# Shaping a nanobody against a HEPN domain-containing protein

The surface this nanobody covers, on a HEPN domain-containing protein from Erysipelotrichaceae, consists mainly of two helical stretches and a proline-containing loop. It mixes charged side chains with small nonpolar patches and exposed backbone.

Target sequence: MPIQLNTKEFYWIKKALDAARDSISRGWYQSALLELRKPAKRLAEQPLPNRLQALVLLTQAQAYRGLNSTTKELKSLKAAQEIFTGIEDSDSNESIACSDRIREIETILTK

Starting nanobody: QVQLQESGGGLVQPGGSLRLSCAASGTISSHSRRGWYRQAPGKERELVASIFALFGIYYAESVEGRFTISRDNVKNTLYLQMNSLKPEDTAMYYCRDFGYRSWGQGTQVTVSS

Predicted starting complex, target first:
């Protein structure tokens, strides 16, 4: 497998992400996770994490939230937060929402 | 350039444990993704686990819950703790630094009665 994403791979991953978001909107959380399995694997082979991987992680977190899998949701969010930190993105809506949700979960778990 | 040396392989019974190590030398980046691949005879090399940060960890489904990847940036060493080993885990295990596209020589893991 090539280390860097080519245009076809980028497009394919984007389509899988859109399909997973559609599945989540319909309440099909396990289906969303299955749709993200191959994208997650391909992105895990990149030399450095990137924004697309962060978006996949956030979508996985949304699916885990729908399944009430709080531990898996939190792990996915923290991995995404690590990516946002590494690419120096603290200001995007996605980065802020990610940090806010982590804080919310951790407040619940410590109470 | 990065030079990688795997160790810790061996023969173990089903249910046993092994800890693989991959020492890295040369030019090393603490930000590079690193990982473990394995290749069983007659099969393609497959990604087992990769790590870029404390929570930025990927596991293949076949090993999730049984294997733990970690790294020590001070020692420049990557680890794979393998528990509850199965005959299907028998393979040559390779460590890789994705930033430099480097492979180690591999360490054999054999799980047999």
């Amino acid at each position: 497998m090539p280390i860097q994403l080519n245009t076809k791979e980028f497009y394919w991953i984007k389509k899988a992400l859109d399909a997973a978001r559609d599945s989540i909107s319909r309440g099909w959380y396990q289906s969303a996770l299955l749709e993200l399995r191959k994208p997650a694997k391909r992105l895990a082979e990149q030399p450095l994490p990137n924004r697309l991987q962060a978006l996949v992680l956030l979508t996985q977190a949304q699916a885990y939230r729908g399944l009430n899998s709080t531990t898996k949701e939190l792990k996915s969010l923290k991995a995404a937060q690590e990516i946002f930190t590494g690419i120096e993105d603290s200001d995007s809506n996605e980065s802020i929402a990610c940090s806010d949700r982590i804080r919310e979960i951790e407040t619940i778990l410590t109470k | 350039q990065v030079q990688l040396q795997e160790s810790g392989g061996g023969l173990v019974q089903p249910g046993g444990s092994l800890r693989l190590s991959c020492a890295a030398s040369g030019t090393i980046s603490s930000h590079s993704r690193r990982g473990w691949y394995r290749q069983a005879p007659g099969k393609e090399r497959e990604l087992v686990a990769s790590i870029f940060a404390l929570f930025g960890i990927y596991y293949a489904e076949s090993v999730e819950g049984r294997f733990t990847i970690s790294r020590d940036n001070v020692k420049n060493t990557l680890y794979l703790q393998m528990n509850s080993l199965k005959p299907e885990d028998t393979a040559m295990y390779y460590c890789r630094d994705f930033g430099y596209r480097s492979w180690g020589q591999g360490t054999q893991v054999t799980v047999s009665s």

Numbering runs sequentially along each chain, without an antibody numbering scheme. All structures and binding changes here are computed, and none has been checked by measurement.

The binder's CDR1 loop faces the target's L43–P47 stretch, CDR2 spans the helices around A44 and E82, and CDR3 lies beside P47. Each variant is compared with the parent sequence, meaning the best design up to that point.

## 1. G99D

Owing to G99D, the complex is predicted to weaken sharply. The binder's G99, in CDR3, only grazes the target's P47, and with aspartate there the nanobody has no reliable placement. A carboxylate is costly to strip of water, and a nonpolar proline ring probably offers little in return.

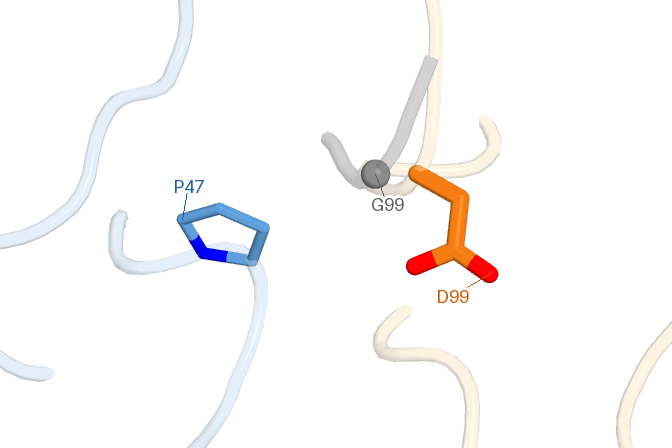
G99D beside target P47, with the old residue in gray, the new side chain in orange and the target in blue. Only one of the repeated predictions is pictured each time, with dashes for its possible hydrogen bonds; the text goes by what most predictions agree on, which may be fewer bonds.

## 2. R33K/G56A/F98V

The predicted binding change for R33K/G56A/F98V is a large decrease. In the parent sequence, R33 hydrogen-bonds to the target's Q53 and the backbone of L43, A44 and Q46. The binder's G56 backbone bonds to target E82, and its F98 rests on target E45 and P47. The variant has no convincing pose. Lysine keeps arginine's charge without its fan of hydrogen-bond donors, but any of the three swaps could be responsible.

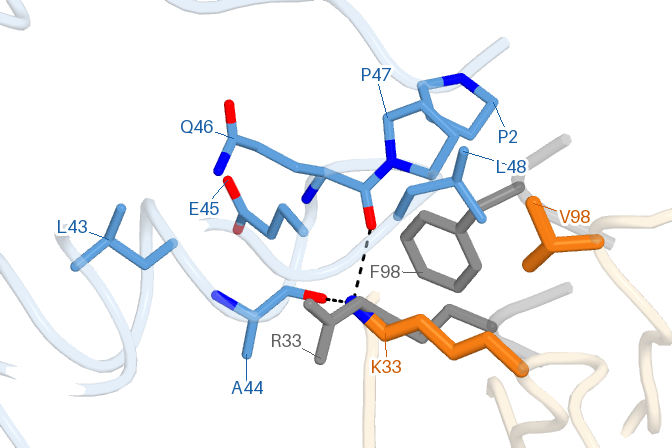
R33K and F98V near target L43 through L48.

## 3. F98S

The short version for F98S: much worse predicted binding. Serine replaces the CDR3 ring that lies against the target's E45 and P47, and no dependable pose remains. Position 98 may need nonpolar bulk, either to cover the target or to support its own loop.

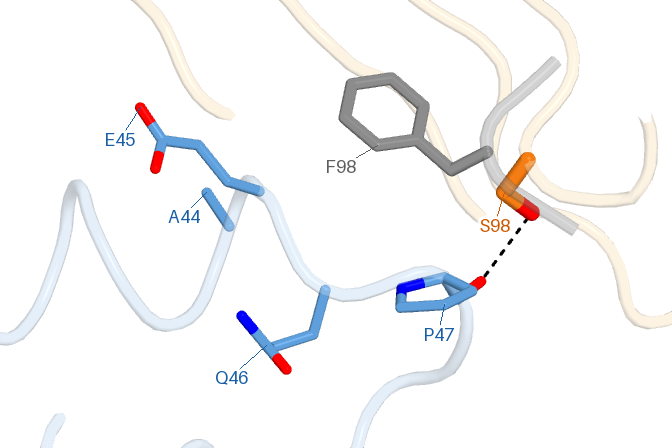
F98S alongside target A44, E45, Q46 and P47.

## 4. S50T

With S50T, the modelled complex becomes much weaker. The binder's S50, in CDR2, hydrogen-bonds to the backbone of target A44. Threonine also carries a hydroxyl, yet the variant finds no clear position on the target. Its extra methyl may crowd the site or turn the hydroxyl away.

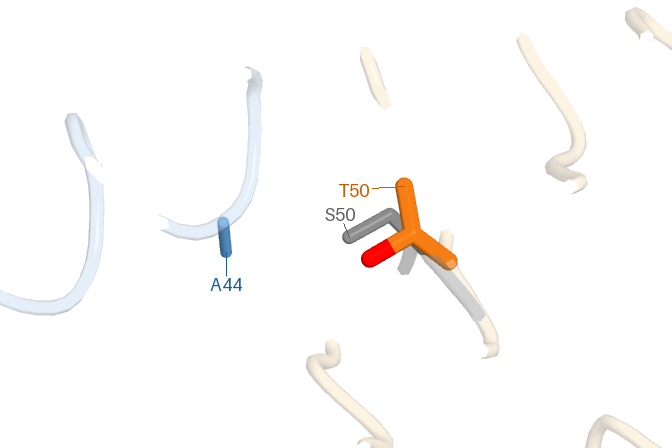
S50T next to target A44.

## 5. F55H/G56V/F98I

For F55H/G56V/F98I, the computed change in binding is a large increase. In CDR2, V56 keeps glycine's backbone bond to target E82 and adds packing against A79, E82 and I83. H55 retains phenylalanine's contacts with target K78 and E82 but lets go of A79. In CDR3, I98 holds on to target P47 and leaves E45. The binder's F52 also trades target I83 for L48.

Valine filling a nonpolar patch that glycine cannot reach is an attractive explanation, although no swap is isolated. All three pass into the new parent sequence.

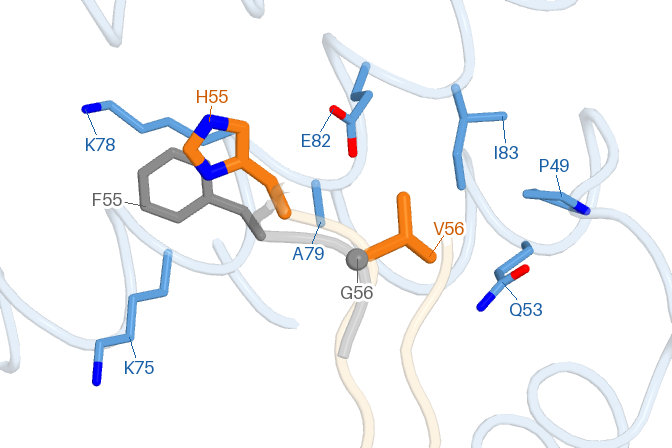
F55H and G56V by target K78, A79, E82 and I83.

## 6. R33L/S50M/Y58Q

In brief, R33L/S50M/Y58Q is expected to bind far less well. Leucine and methionine cannot make the side-chain hydrogen bonds of the binder's R33 and S50, while glutamine lacks the ring that Y58 lays over target A40, K41 and A44. No trustworthy pose emerges. All three swaps disturb contacts around target A44, and their effects cannot be separated.

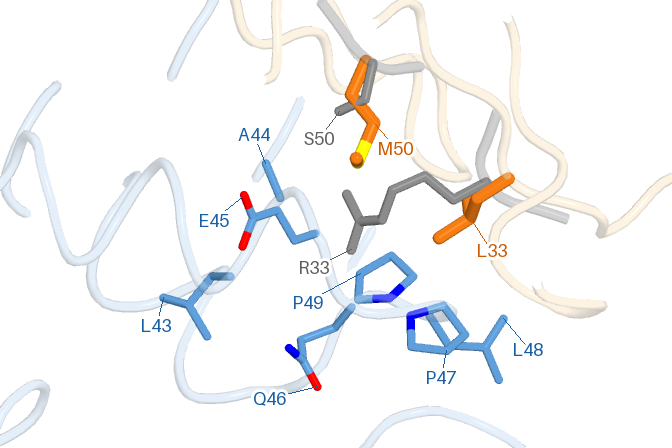
R33L and S50M, laid onto the parent's pose, near target L43 through P49.

## 7. A53G

Owing to A53G, the complex is predicted to strengthen. The binder's A53, in CDR2, leans on target E82, whereas glycine hardly reaches it. H55 also stops packing against E82, and V56 loses its backbone bond to that residue. These losses do not explain the gain; perhaps glycine lets the loop adopt a less strained shape. G53 joins the parent sequence.

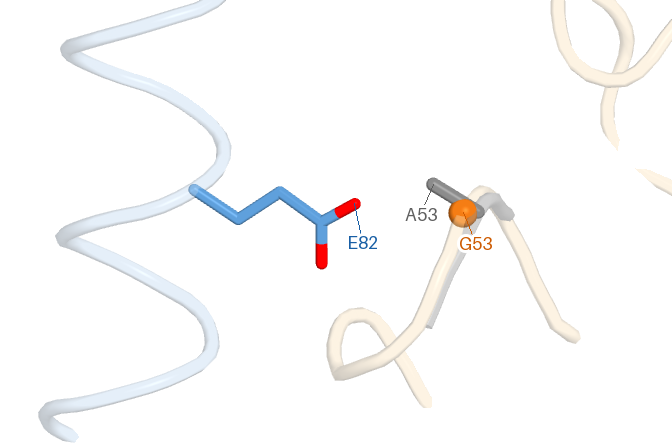
A53G beside target E82.

## 8. G99T

The predicted binding change for G99T is an increase. Where glycine only brushes target P47, threonine hydrogen-bonds to its backbone and packs against both P47 and L48. The binder's I98 gives up its own contact with P47.

Threonine's hydroxyl and methyl seem well matched to a loop that exposes backbone beside nonpolar side chains, without the charge that aspartate brings. T99 is carried forward.

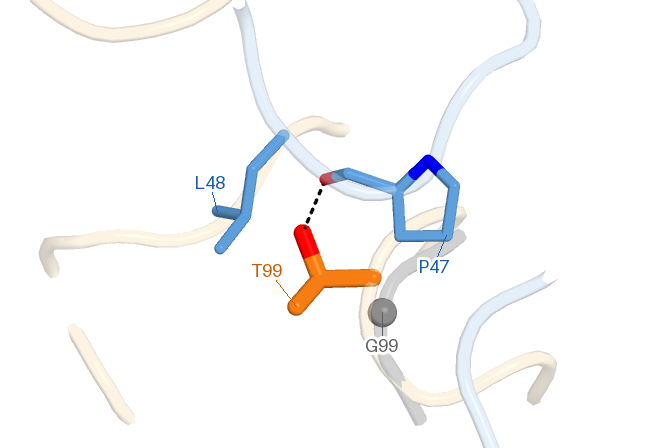
G99T against target P47 and L48.

## 9. F52H

The short version for F52H: no real change in predicted binding. The binder's F52, in CDR2, covers target L48 and P49. Histidine keeps only P49, while the binder's R33 gains a hydrogen bond to the L48 backbone. The loss and gain may offset each other. The parent sequence keeps F52.

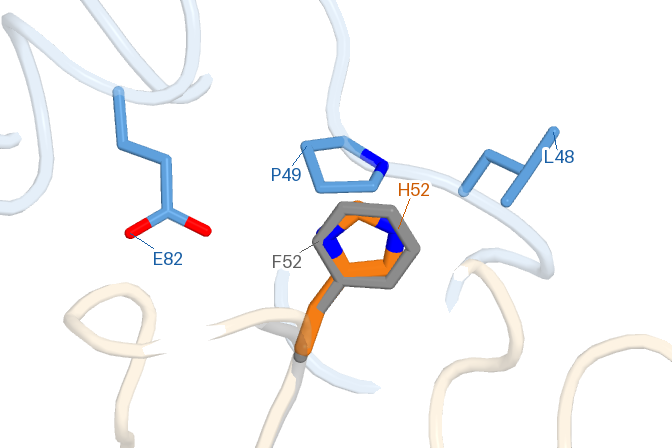
F52H with target L48, P49 and E82.

## 10. Y58P

As a result of Y58P, the computed complex weakens greatly. The binder's Y58, in CDR2, spreads across target A40, K41 and A44, and the proline variant settles into no credible pose. Proline cannot cover that stretch of helix, and it may also distort the nanobody's backbone.

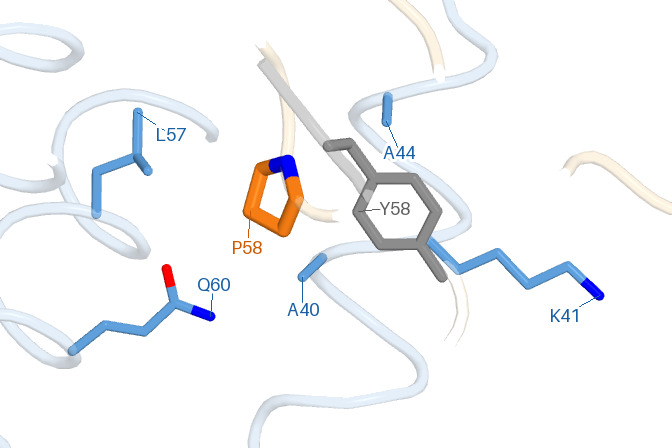
Y58P, laid onto the parent's pose, near target A40, K41 and A44.

## 11. R33N/F52L/L54F

For R33N/F52L/L54F, the expected change in binding is a steep drop. In the parent sequence, R33 bonds to the end of the target's A44 helix, F52 covers target L48 and P49, and the L54 backbone bonds to target E82. The variant cannot be placed with confidence. Asparagine is probably too short to reach arginine's partners, though the two CDR2 swaps may contribute.

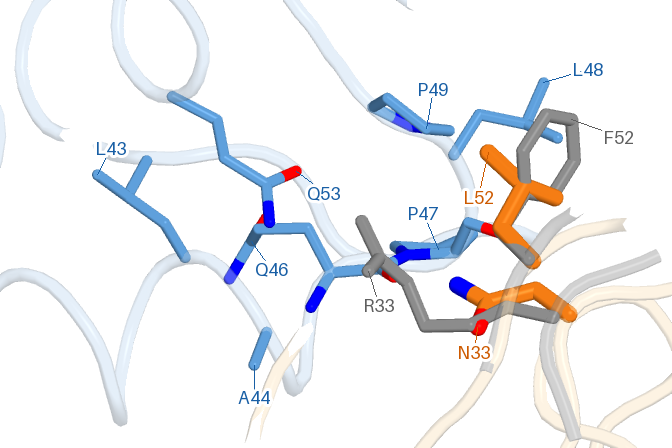
R33N and F52L, laid onto the parent's pose, near target L43, A44, Q46, L48, P49 and Q53.

## 12. R33P

Put simply, R33P is predicted to bind much worse. Proline has no donors to replace the hydrogen bonds from this CDR1 arginine to target L43, A44, Q46 and Q53, and the pose becomes uncertain. Backbone carbonyls at the end of a helix are natural partners for arginine, but proline's rigidity could also be upsetting CDR1.

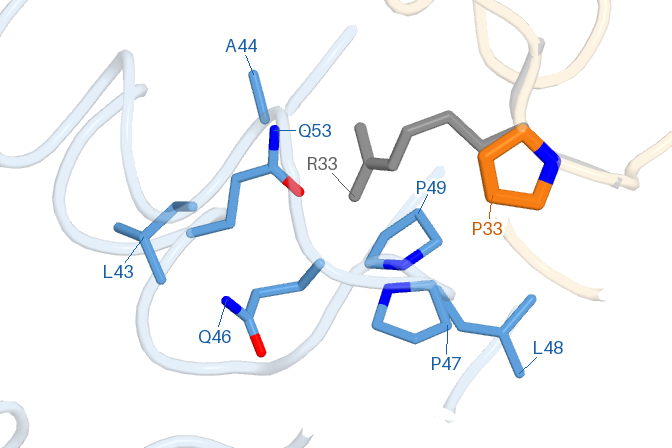
R33P, laid onto the parent's pose, by target L43, A44, Q46 and Q53.

## 13. T99L

Owing to T99L, the complex is predicted to weaken. Leucine still touches target P47 but loses threonine's backbone hydrogen bond and its contact with L48. The binder's I98 regains P47, while R33 slips off target P49. Position 99 appears to benefit from a compact side chain with a hydroxyl more than from nonpolar bulk, and T99 stays.

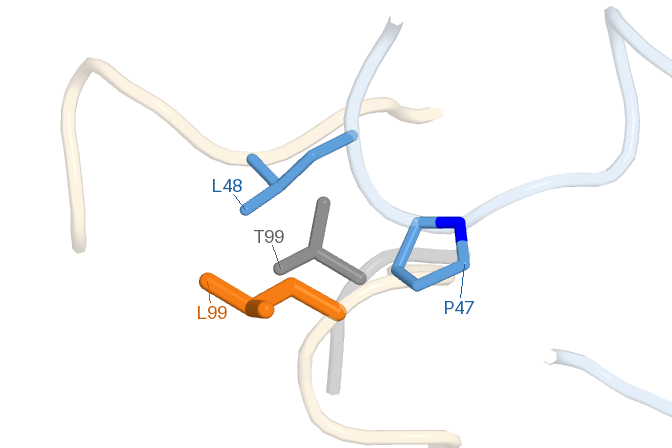
T99L beside target P47 and L48.

## 14. Y58I

The computed binding change for Y58I is a large decrease. Isoleucine replaces the tyrosine lying over target A40, K41 and A44, and no well-defined pose results. Taken with Y58P, this suggests that being nonpolar is not enough. A broad, flat ring probably fits better over two alanines and a lysine's hydrocarbon stem.

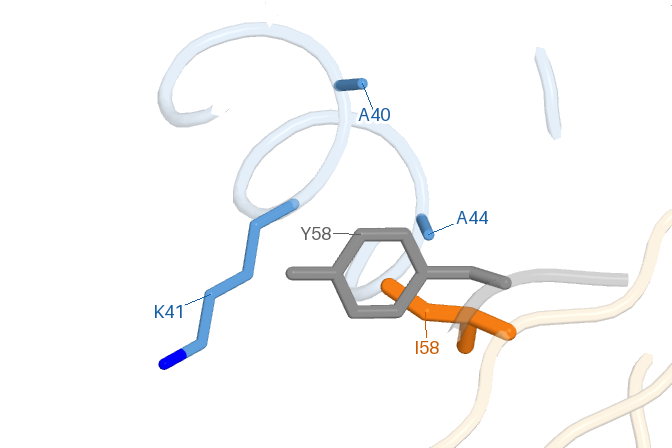
Y58I facing target A40, K41 and A44.

## 15. V56G/T99A/R101E

The short version for V56G/T99A/R101E: binding is predicted to be far weaker. Glycine removes the side chain that meets target A79, E82 and I83, and alanine removes the hydroxyl beside target P47. Glutamate reverses the charge of CDR3's R101, which rests on target I3. The variant has no reliable pose, and the blame cannot be assigned to one swap.

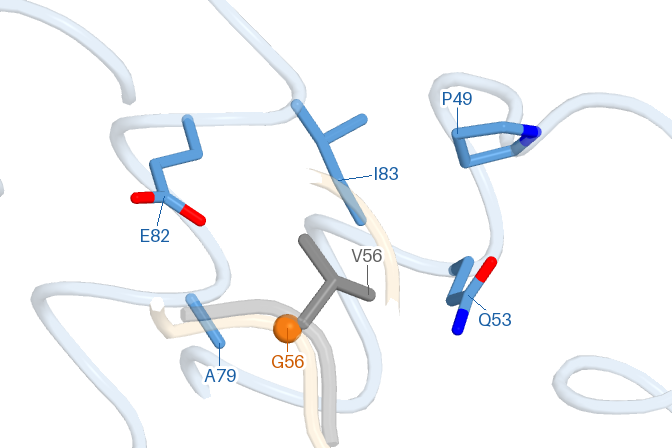
V56G near target A79, E82 and I83.

## 16. R33P/F52Y/G53N

With R33P/F52Y/G53N, the modelled complex is much weaker. P33 touches target P49 but makes none of arginine's hydrogen bonds. Y52 exchanges target L48 for E82 and I83 while keeping P49, and N53 packs against and hydrogen-bonds to E82. The binder's I57 gains contact with target A44, but S50 loses its bond there, and L54 and H55 lose their backbone bonds to E82.

The new contacts apparently fail to make up for the lost ones. R33P alone already causes a large predicted drop, so the other two swaps cannot be judged.

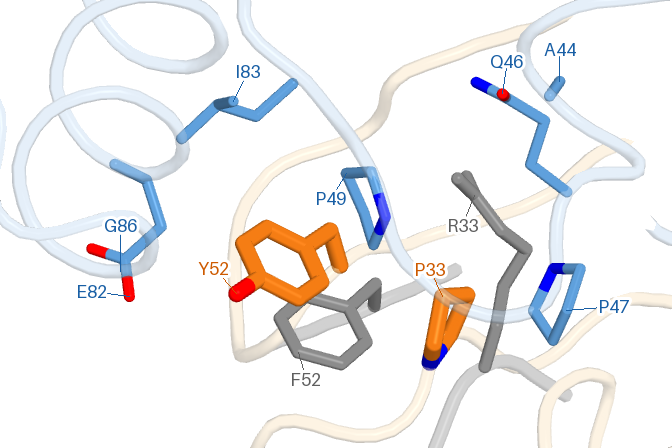
R33P and F52Y with target A44, Q46, P49, E82 and I83.

## 17. R33L

For R33L, the predicted change in binding is a large decrease. Leucine might replace some of arginine's packing on target A44 and P49, but it cannot hydrogen-bond to L43, A44, Q46 or Q53, and no convincing pose is found. Since leucine lacks proline's backbone constraint, lost polar contacts become the likelier explanation for both results.

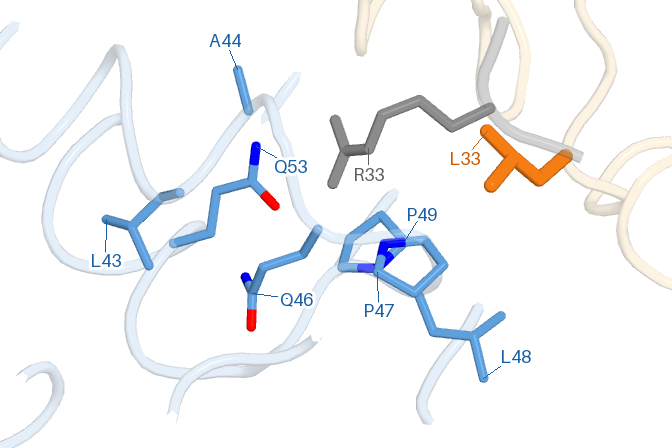
R33L near target L43, A44, Q46, P49 and Q53.

## 18. H31R

In short, H31R is expected to leave binding about the same. Histidine and arginine alike only skim target L48, so this CDR1 position probably contributes little to the interface. The parent sequence keeps H31.

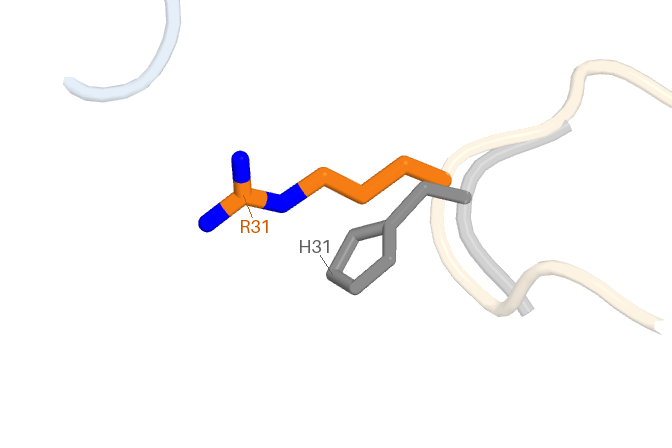
H31R, with no target residue close enough to be drawn.

## The resulting design

The best design is variant 8, which carries A53G/F55H/G56V/F98I/G99T. It is predicted to bind far better than the starting nanobody, with a confidently modelled interface.

Its sequence: QVQLQESGGGLVQPGGSLRLSCAASGTISSHSRRGWYRQAPGKERELVASIFGLHVIYYAESVEGRFTISRDNVKNTLYLQMNSLKPEDTAMYYCRDITYRSWGQGTQVTVSS

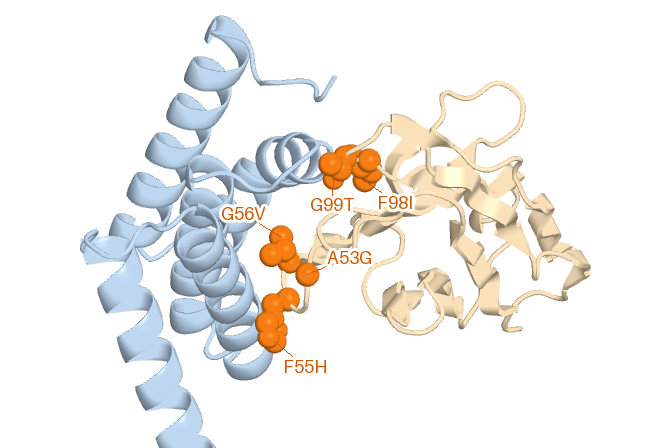
The whole complex, with the target pale blue, the binder pale orange and the side chains that differ from the start as orange spheres.

## What this target wants from a binder

The predictions favor a binder built around the target's A44 helix and the loop that follows it. Arginine at binder position 33 supplies hydrogen bonds to the L43, A44 and Q46 backbone and to Q53. A small serine at 50 bonds to the A44 backbone, and tyrosine at 58 covers A40, K41 and A44. Threonine at 99 combines a bond to the P47 backbone with packing on P47 and L48, while either phenylalanine or histidine at 52 can cover P49.

At the target's other helix, the favored arrangement is glycine at binder position 53, backbone bonds from 54 and 55 to E82, and valine at 56 against A79 and I83. V56, H55 and I98 arrive together, so their separate merits remain unknown. The binder's framework adds a salt bridge from E61 to target R37 and packing from L47 on target A44, and CDR3's R101 meets target I3. None of these three is tested alone.

The predictions argue against proline or leucine at binder position 33, threonine at 50, proline or isoleucine at 58, serine at 98, and aspartate or leucine at 99. Overall, they favor side chains that bond to the target's exposed backbone and fit closely over its small nonpolar patches.